# Swapping side chains on a minibinder for a calcineurin-like phosphoesterase

Our target is a bacterial protein of the calcineurin-like phosphoesterase superfamily.

Here is its sequence: MSNIFFIGDTHFGHKEVIVFERRPFKDVEEMDNEMIRRWNSVVSEEDTVFLIGDFSFYGFEKTKEICNSLAGKKILIIGNHDLETEAYYRECGFESVYAYPIIIEEFWMISHKPLYLNKNMPYANIYGHVHGNEIYVDSSKHSFCACAERINYTPISWEKIKEKMNS

And here is our starting minibinder: MTIPEKILAAARSGNARIQAELLAEIGRKYGDEIASLVRAFFDHVAGYDDEVSLQRVFEAMLEEYEEMVAEVEANQ

The predicted pose of the binder on its target:
Amino acid sequence: MSNIFFIGDTHFGHKEVIVFERRPFKDVEEMDNEMIRRWNSVVSEEDTVFLIGDFSFYGFEKTKEICNSLAGKKILIIGNHDLETEAYYRECGFESVYAYPIIIEEFWMISHKPLYLNKNMPYANIYGHVHGNEIYVDSSKHSFCACAERINYTPISWEKIKEKMNS
Amino acid sequence: MTIPEKILAAARSGNARIQAELLAEIGRKYGDEIASLVRAFFDHVAGYDDEVSLQRVFEAMLEEYEEMVAEVEANQ
């Protein structure tokens, strides 16, 4: 049985994000290694992970190395700091790469930035980008932020998100 | 204006030329490491649309900046 997970804004290699977003790591090496360990503690090779953008600040070789060390099939939703081509990220090891929001199971809109959907568009939204900024709250009970800062730097399962939305 | 005040104003403006000129000034005065921190700050906040988030990130950056500047000045 395979599971689906979500995480956004890992920012691998971005030492300054530790300062800017007050991430609880001593340095970039600790941050990267700990996020890899946490990912692999919940994700198995048969699982799928949607990476909701802003993946890595490294060059190609290190980004590919990190991607290969992360378990599961990986799908990238390109964020504003993912500045390379879709082919580049596929060569790094992403199975699929999307430069735009996608819909899965006809109801779940997966986007790098939050989507502010009104009652005439009854979709759930899983998003990233805003990090831990508290002024960005979920716009409805069908909206969920999967920024690394908000999910303990660990991919969160789709089933857990569904539980949080129904609670 | 102090350099921290110039950093915040340059971030608010979003003006790449003003930012580049300030980064060069910081690099000449304090070195490349501090200039790199401030460049990373400009790049990070470019994605935010609101003043509260900008101020929050600026305050976090400034704490690190002042510690780094104090270290540079102590070694001069």

Every structure and binding effect we discuss is computed rather than measured.

## Arg56→His

We begin in the binder's helix 4, where Arg56 forms a salt bridge with target Glu21 and a hydrogen bond with target Asn133. In terms of predicted binding, Arg56→His is a step backward. Histidine only grazes Glu21, probably because it is shorter and mostly uncharged. The starting sequence remains our working design.

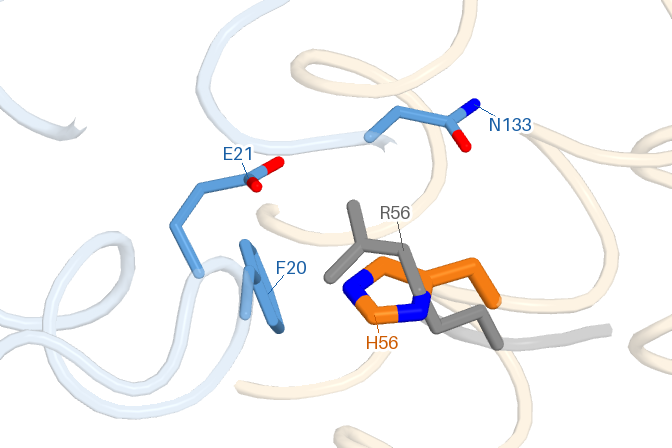
Arg56→His, with the old side chain in gray, the new one in orange, and target Phe20, Glu21 and Asn133 in blue. In every panel, a dashed line is a polar contact in that particular model; the text follows the consensus of the predictions, so the two can differ.

## Tyr48→Phe and Val52→His

Tyr48, in a binder loop, hydrogen-bonds to target Glu21 and Asn133, while Val52 in helix 4 rests against target Ile135. With Tyr48→Phe and Val52→His together, predicted binding moves upward.

Phe48 now lies against target His129 and His131. His52 hydrogen-bonds to Asn133 and touches target Glu134 and Ile135. The histidine may take over part of the lost hydroxyl's job, though we cannot credit either swap alone. Both enter the working design.

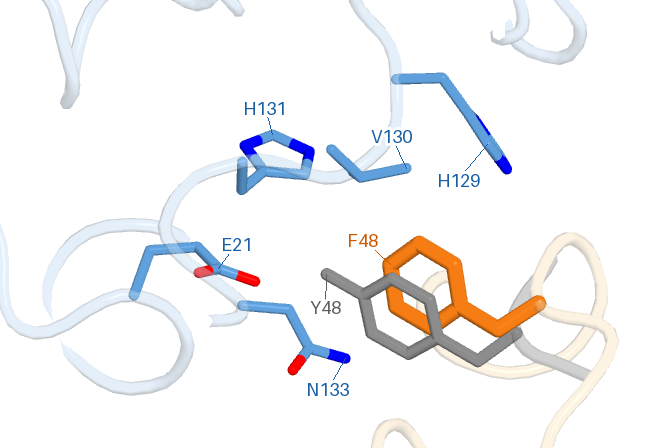
Tyr48→Phe beside target Glu21, His129, His131 and Asn133.

## His52→Phe and Glu63→His

This variant takes His52, with its bond to target Asn133, to phenylalanine, and helix 4's Glu63, which pairs with target Arg22, to histidine. Edited this way, the binder is expected to bind less strongly.

Phe52 touches target Asn133 and Ile135 but offers no hydrogen bond, and His63 finds no lasting partner. Either lost polar interaction could be responsible.

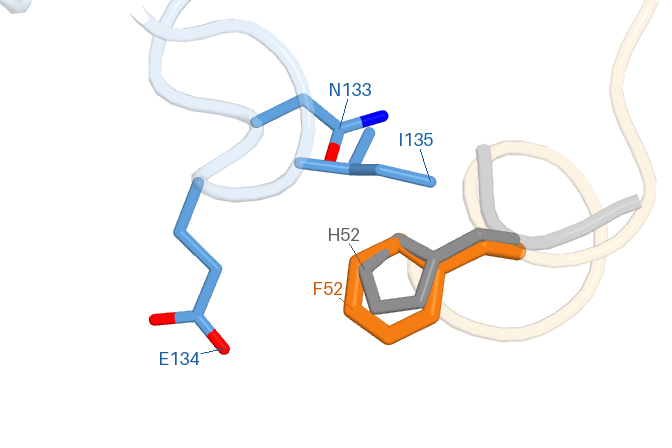
His52→Phe near target Asn133, Glu134 and Ile135.

## Ile34→Val

Ile34, in the binder's helix 3, has no persistent contact with the target. For Ile34→Val, the computed call is essentially unchanged binding. Valine stays out of contact too, so the missing carbon probably matters little. We keep isoleucine.

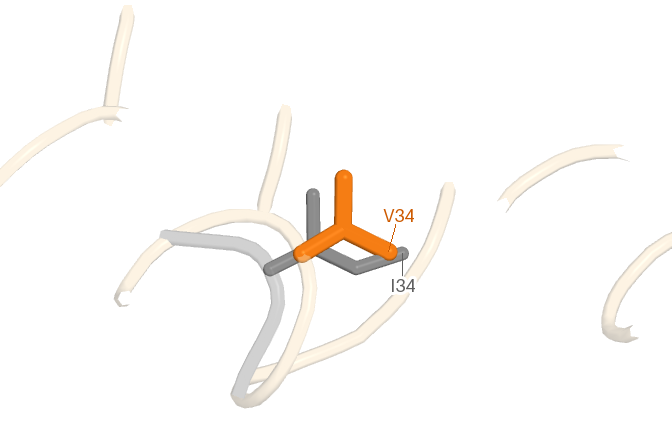
Ile34→Val, with no target residue near enough to draw.

## Phe41→Val and Asp50→Asn

Phe41 in helix 3 presses against target Phe20, and the binder's loop residue Asp50 touches and hydrogen-bonds to target Tyr136. With the working design as our baseline, Phe41→Val plus Asp50→Asn sharply lowers predicted affinity.

No reliable bound arrangement emerges, so we have no new contacts to read. A smaller side chain may leave a gap beside Phe20, but losing aspartate's charge could matter too.

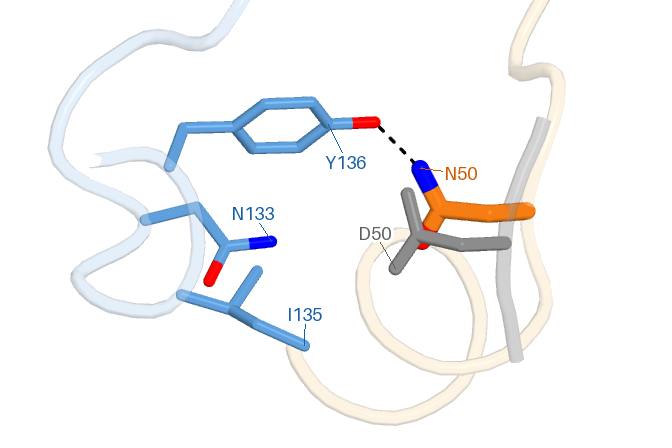
Asp50→Asn alongside target Asn133, Ile135 and Tyr136.

## Arg56→Glu and Glu59→Asp

Back in helix 4, Arg56 bridges to target Glu21 and leans on target Asn133, while Glu59 just brushes target Arg22. For modelled binding, Arg56→Glu with Glu59→Asp is a large step backward.

The salt bridge disappears, Glu56 sits near the negative charge of target Glu134, and Asp59 holds no contact. Binder His52 also loses its bond to Asn133. Charge reversal is a plausible cause, although this pair does not isolate it.

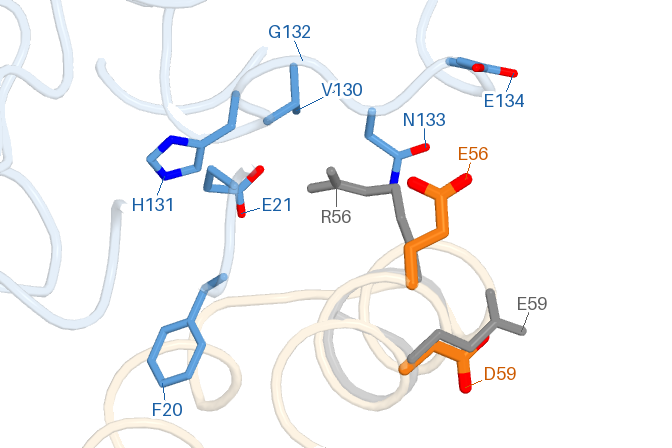
Arg56→Glu and Glu59→Asp, with target residues including Glu21, Asn133 and Glu134.

## His44→Leu

Now consider His44 in helix 3, which nestles against target Phe20 and His131 and hydrogen-bonds to target Glu21. His44→Leu sends predicted binding steeply downward. The binder can no longer be placed with confidence. We can only infer that a purely hydrophobic side chain, with no ring or hydrogen-bond donor, suits this partly polar site poorly.

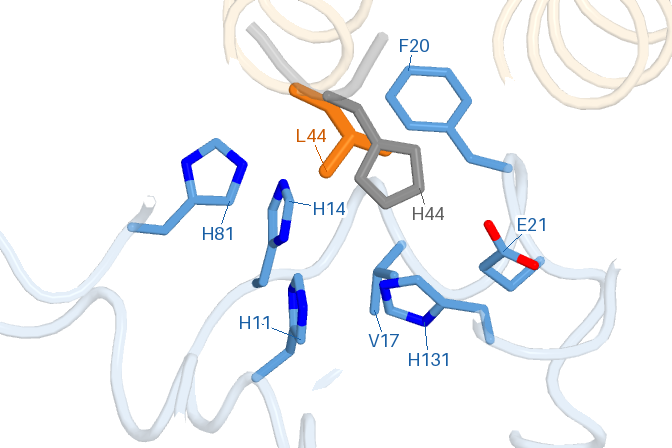
His44→Leu among target His11, His14, Phe20, Glu21 and His131.

## Asp50→Ser and Glu63→Leu

Here two binder carboxylates change: Asp50, bonded to target Tyr136, becomes serine, and Glu63, paired with target Arg22, becomes leucine. With these swaps, the binder is predicted to hold the target far less strongly.

Ser50 only skims target Ile135 and Tyr136, and Leu63 makes no sustained contact. Serine may be too short, and leucine cannot form a salt bridge, but we cannot apportion the loss.

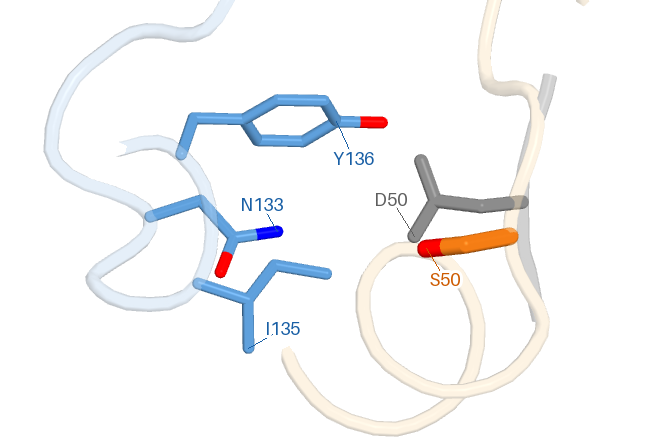
Asp50→Ser next to target Asn133, Ile135 and Tyr136.

## Arg56→Gln

We return to Arg56, the partner of target Glu21 and Asn133. For Arg56→Gln, the prediction is weaker binding than the working design's.

Glutamine makes only glancing contact with Asn133, and binder Phe48 comes away from target His129. Histidine, glutamate and glutamine all give up the salt bridge, which suggests that this position needs both reach and positive charge.

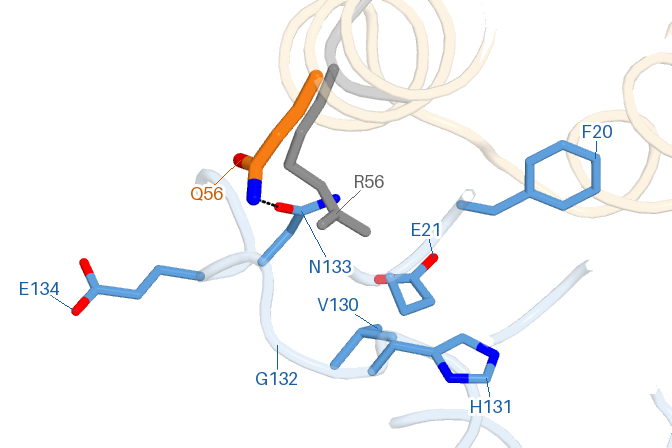
Arg56→Gln in view of target Glu21, His131, Asn133 and Glu134.

## His44→Trp

His44→Trp puts a larger ring system where histidine meets target Phe20, Glu21 and His131. Against the working design, this swap lowers computed affinity.

Tryptophan touches those residues and also reaches target His11, His14 and Val17, yet the hydrogen bond to Glu21 is gone. Broader packing apparently does not make up for that bond.

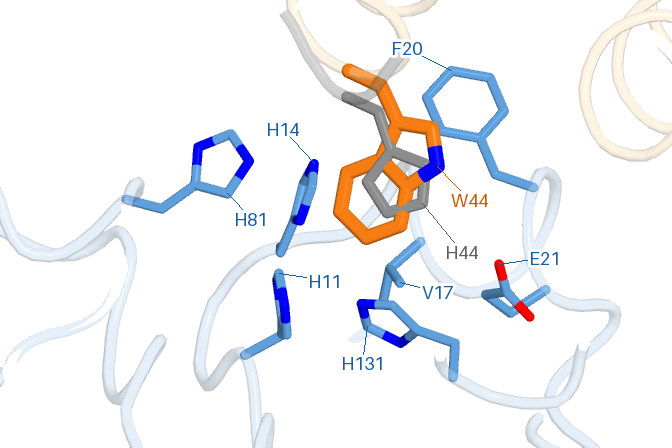
His44→Trp amid target His11, His14, Val17, Phe20, Glu21 and His131.

## Ala40→Pro and His44→Glu

Ala40 lies against target Glu16 and Phe20, one turn along helix 3 from His44 and its bond to target Glu21. In predicted binding, Ala40→Pro with His44→Glu is a major setback.

The modelled complex is too uncertain to show us contacts. Proline could disrupt the helix, and glutamate could repel Glu21; either might be enough.

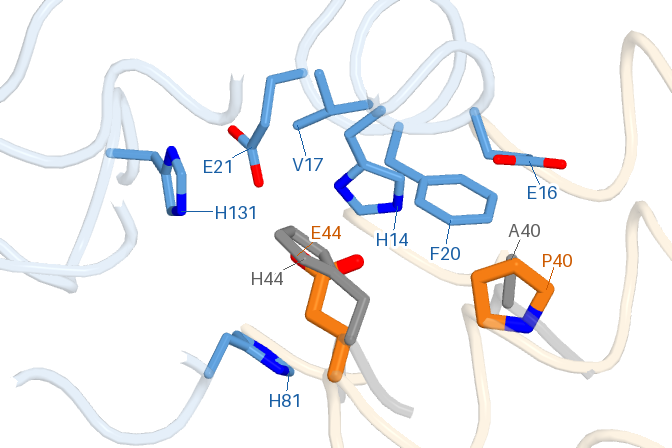
Ala40→Pro and His44→Glu laid onto the earlier design's pose, near target Glu16, Phe20, Glu21 and His131.

## Phe58→Tyr

Phe58 belongs to the binder's helix 4 and has no regular partner on the target. With Phe58→Tyr, the direction of predicted binding is upward.

Tyrosine has no such partner either, although binder His52 gains a hydrogen bond to target Glu134. The effect may be indirect, since contacts at position 58 do not explain it. Tyr58 joins the working design.

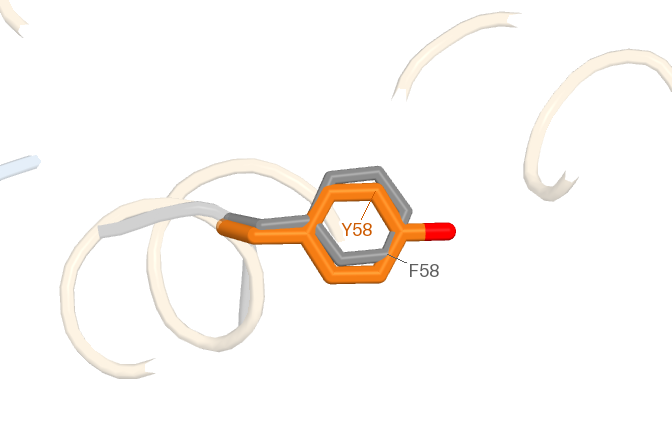
Phe58→Tyr, with no target residue within drawing distance.

## His44→Tyr

What about tyrosine in place of His44, which packs against target Phe20 and His131 and bonds to target Glu21? With this swap, the binder is expected to bind more strongly.

Tyr44 touches the same target residues as tryptophan, including His11, His14 and Val17, but it also hydrogen-bonds to Glu21 and His131. The likely lesson is that a larger ring helps here when it also satisfies its polar neighbors. We carry Tyr44 forward.

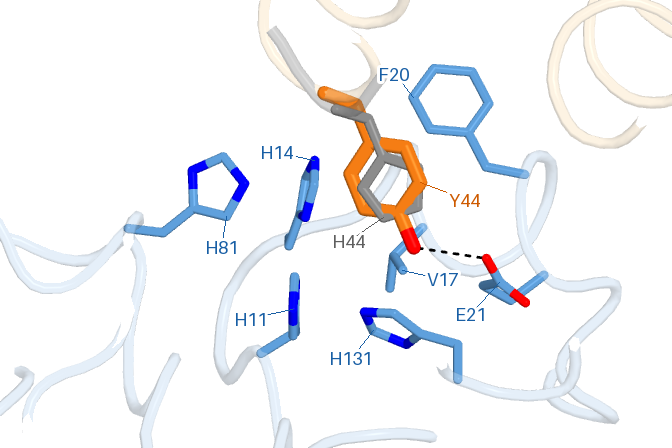
His44→Tyr with target His11, His14, Val17, Phe20, Glu21 and His131.

## Ala40→Ser

Ala40→Ser adds a hydroxyl where alanine meets target Glu16 and Phe20. The computed call is about the same binding as before. Serine keeps both contacts and hydrogen-bonds to target His14, but that bond may only repay the cost of stripping water from the hydroxyl. Alanine stays.

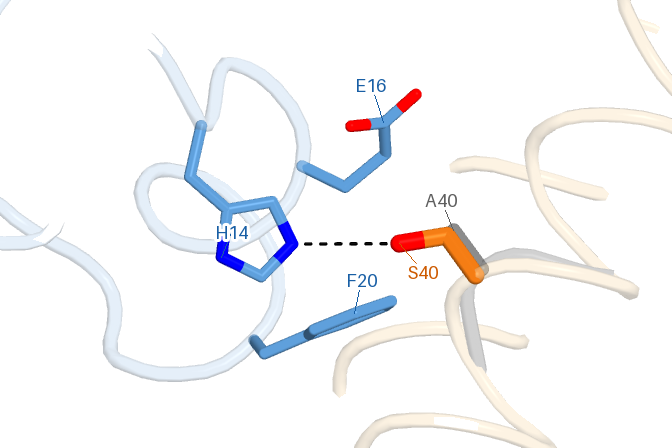
Ala40→Ser beside target His14, Glu16 and Phe20.

## Phe48→Leu and Glu64→Tyr

The binder's Phe48 rests on target His129 and His131, and Glu64 in helix 4 touches target Val19. Relative to the working design, Phe48→Leu with Glu64→Tyr lowers predicted affinity.

Tyr64 still meets Val19, but Leu48 loses its hold, and binder Tyr44 no longer packs against target His11 or His131. Binder Asp49 gains a hydrogen bond to His129, and binder Ala60 now touches target Arg22, apparently without compensating. Lost aromatic packing is a reasonable explanation, though the swaps are not separated. We keep neither.

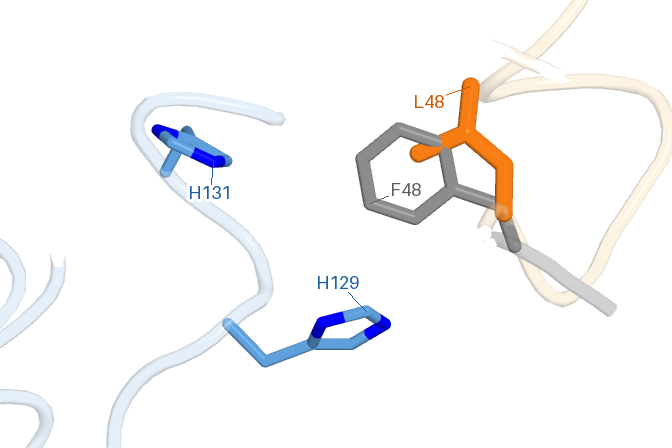
Phe48→Leu near target His129 and His131.

## Tyr48→Phe, Val52→His, Phe58→Tyr and His44→Tyr together

Our best design carries these four swaps. It is predicted to bind far better than the start, and its interface is modelled with confidence.

Here is its sequence: MTIPEKILAAARSGNARIQAELLAEIGRKYGDEIASLVRAFFDYVAGFDDEHSLQRVYEAMLEEYEEMVAEVEANQ

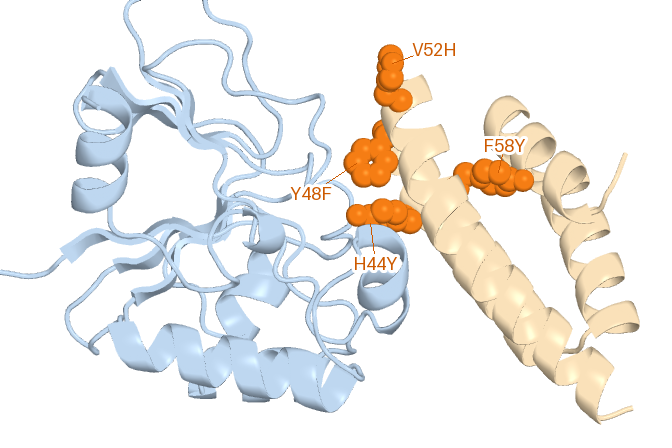
The whole final complex, with the target in pale blue, the binder in pale orange, and side chains changed from the start as orange spheres.

So what does this target want? The predictions favor a hydrophobic cradle for its Phe20, built from binder Leu37, Ala40, Phe41, Val57, Ala60 and Met61, with small alanine or serine both accepted at 40. At binder position 44 they favor a ring that hydrogen-bonds to target Glu21, with tyrosine the best of those tried. At 56 they favor long, positive arginine reaching that same glutamate.

Around this core, the favored binder has aromatic Phe48 against target His129 and His131, and His52 against target Ile135, although His52's earlier hydrogen bonds do not persist in the final model. It keeps acidic Asp50 and Glu63 for target Tyr136 and Arg22, respectively, and has Tyr58 outside the contact surface.

The predictions argue against removing the positive charge at 56 or trading the hydrogen bond at 44 for bulk. More tentatively, because the evidence comes from paired swaps, they discourage proline at 40, shrinking the aromatic side chains at 41 and 48, phenylalanine at 52, and giving up the carboxylates at 50 and 63.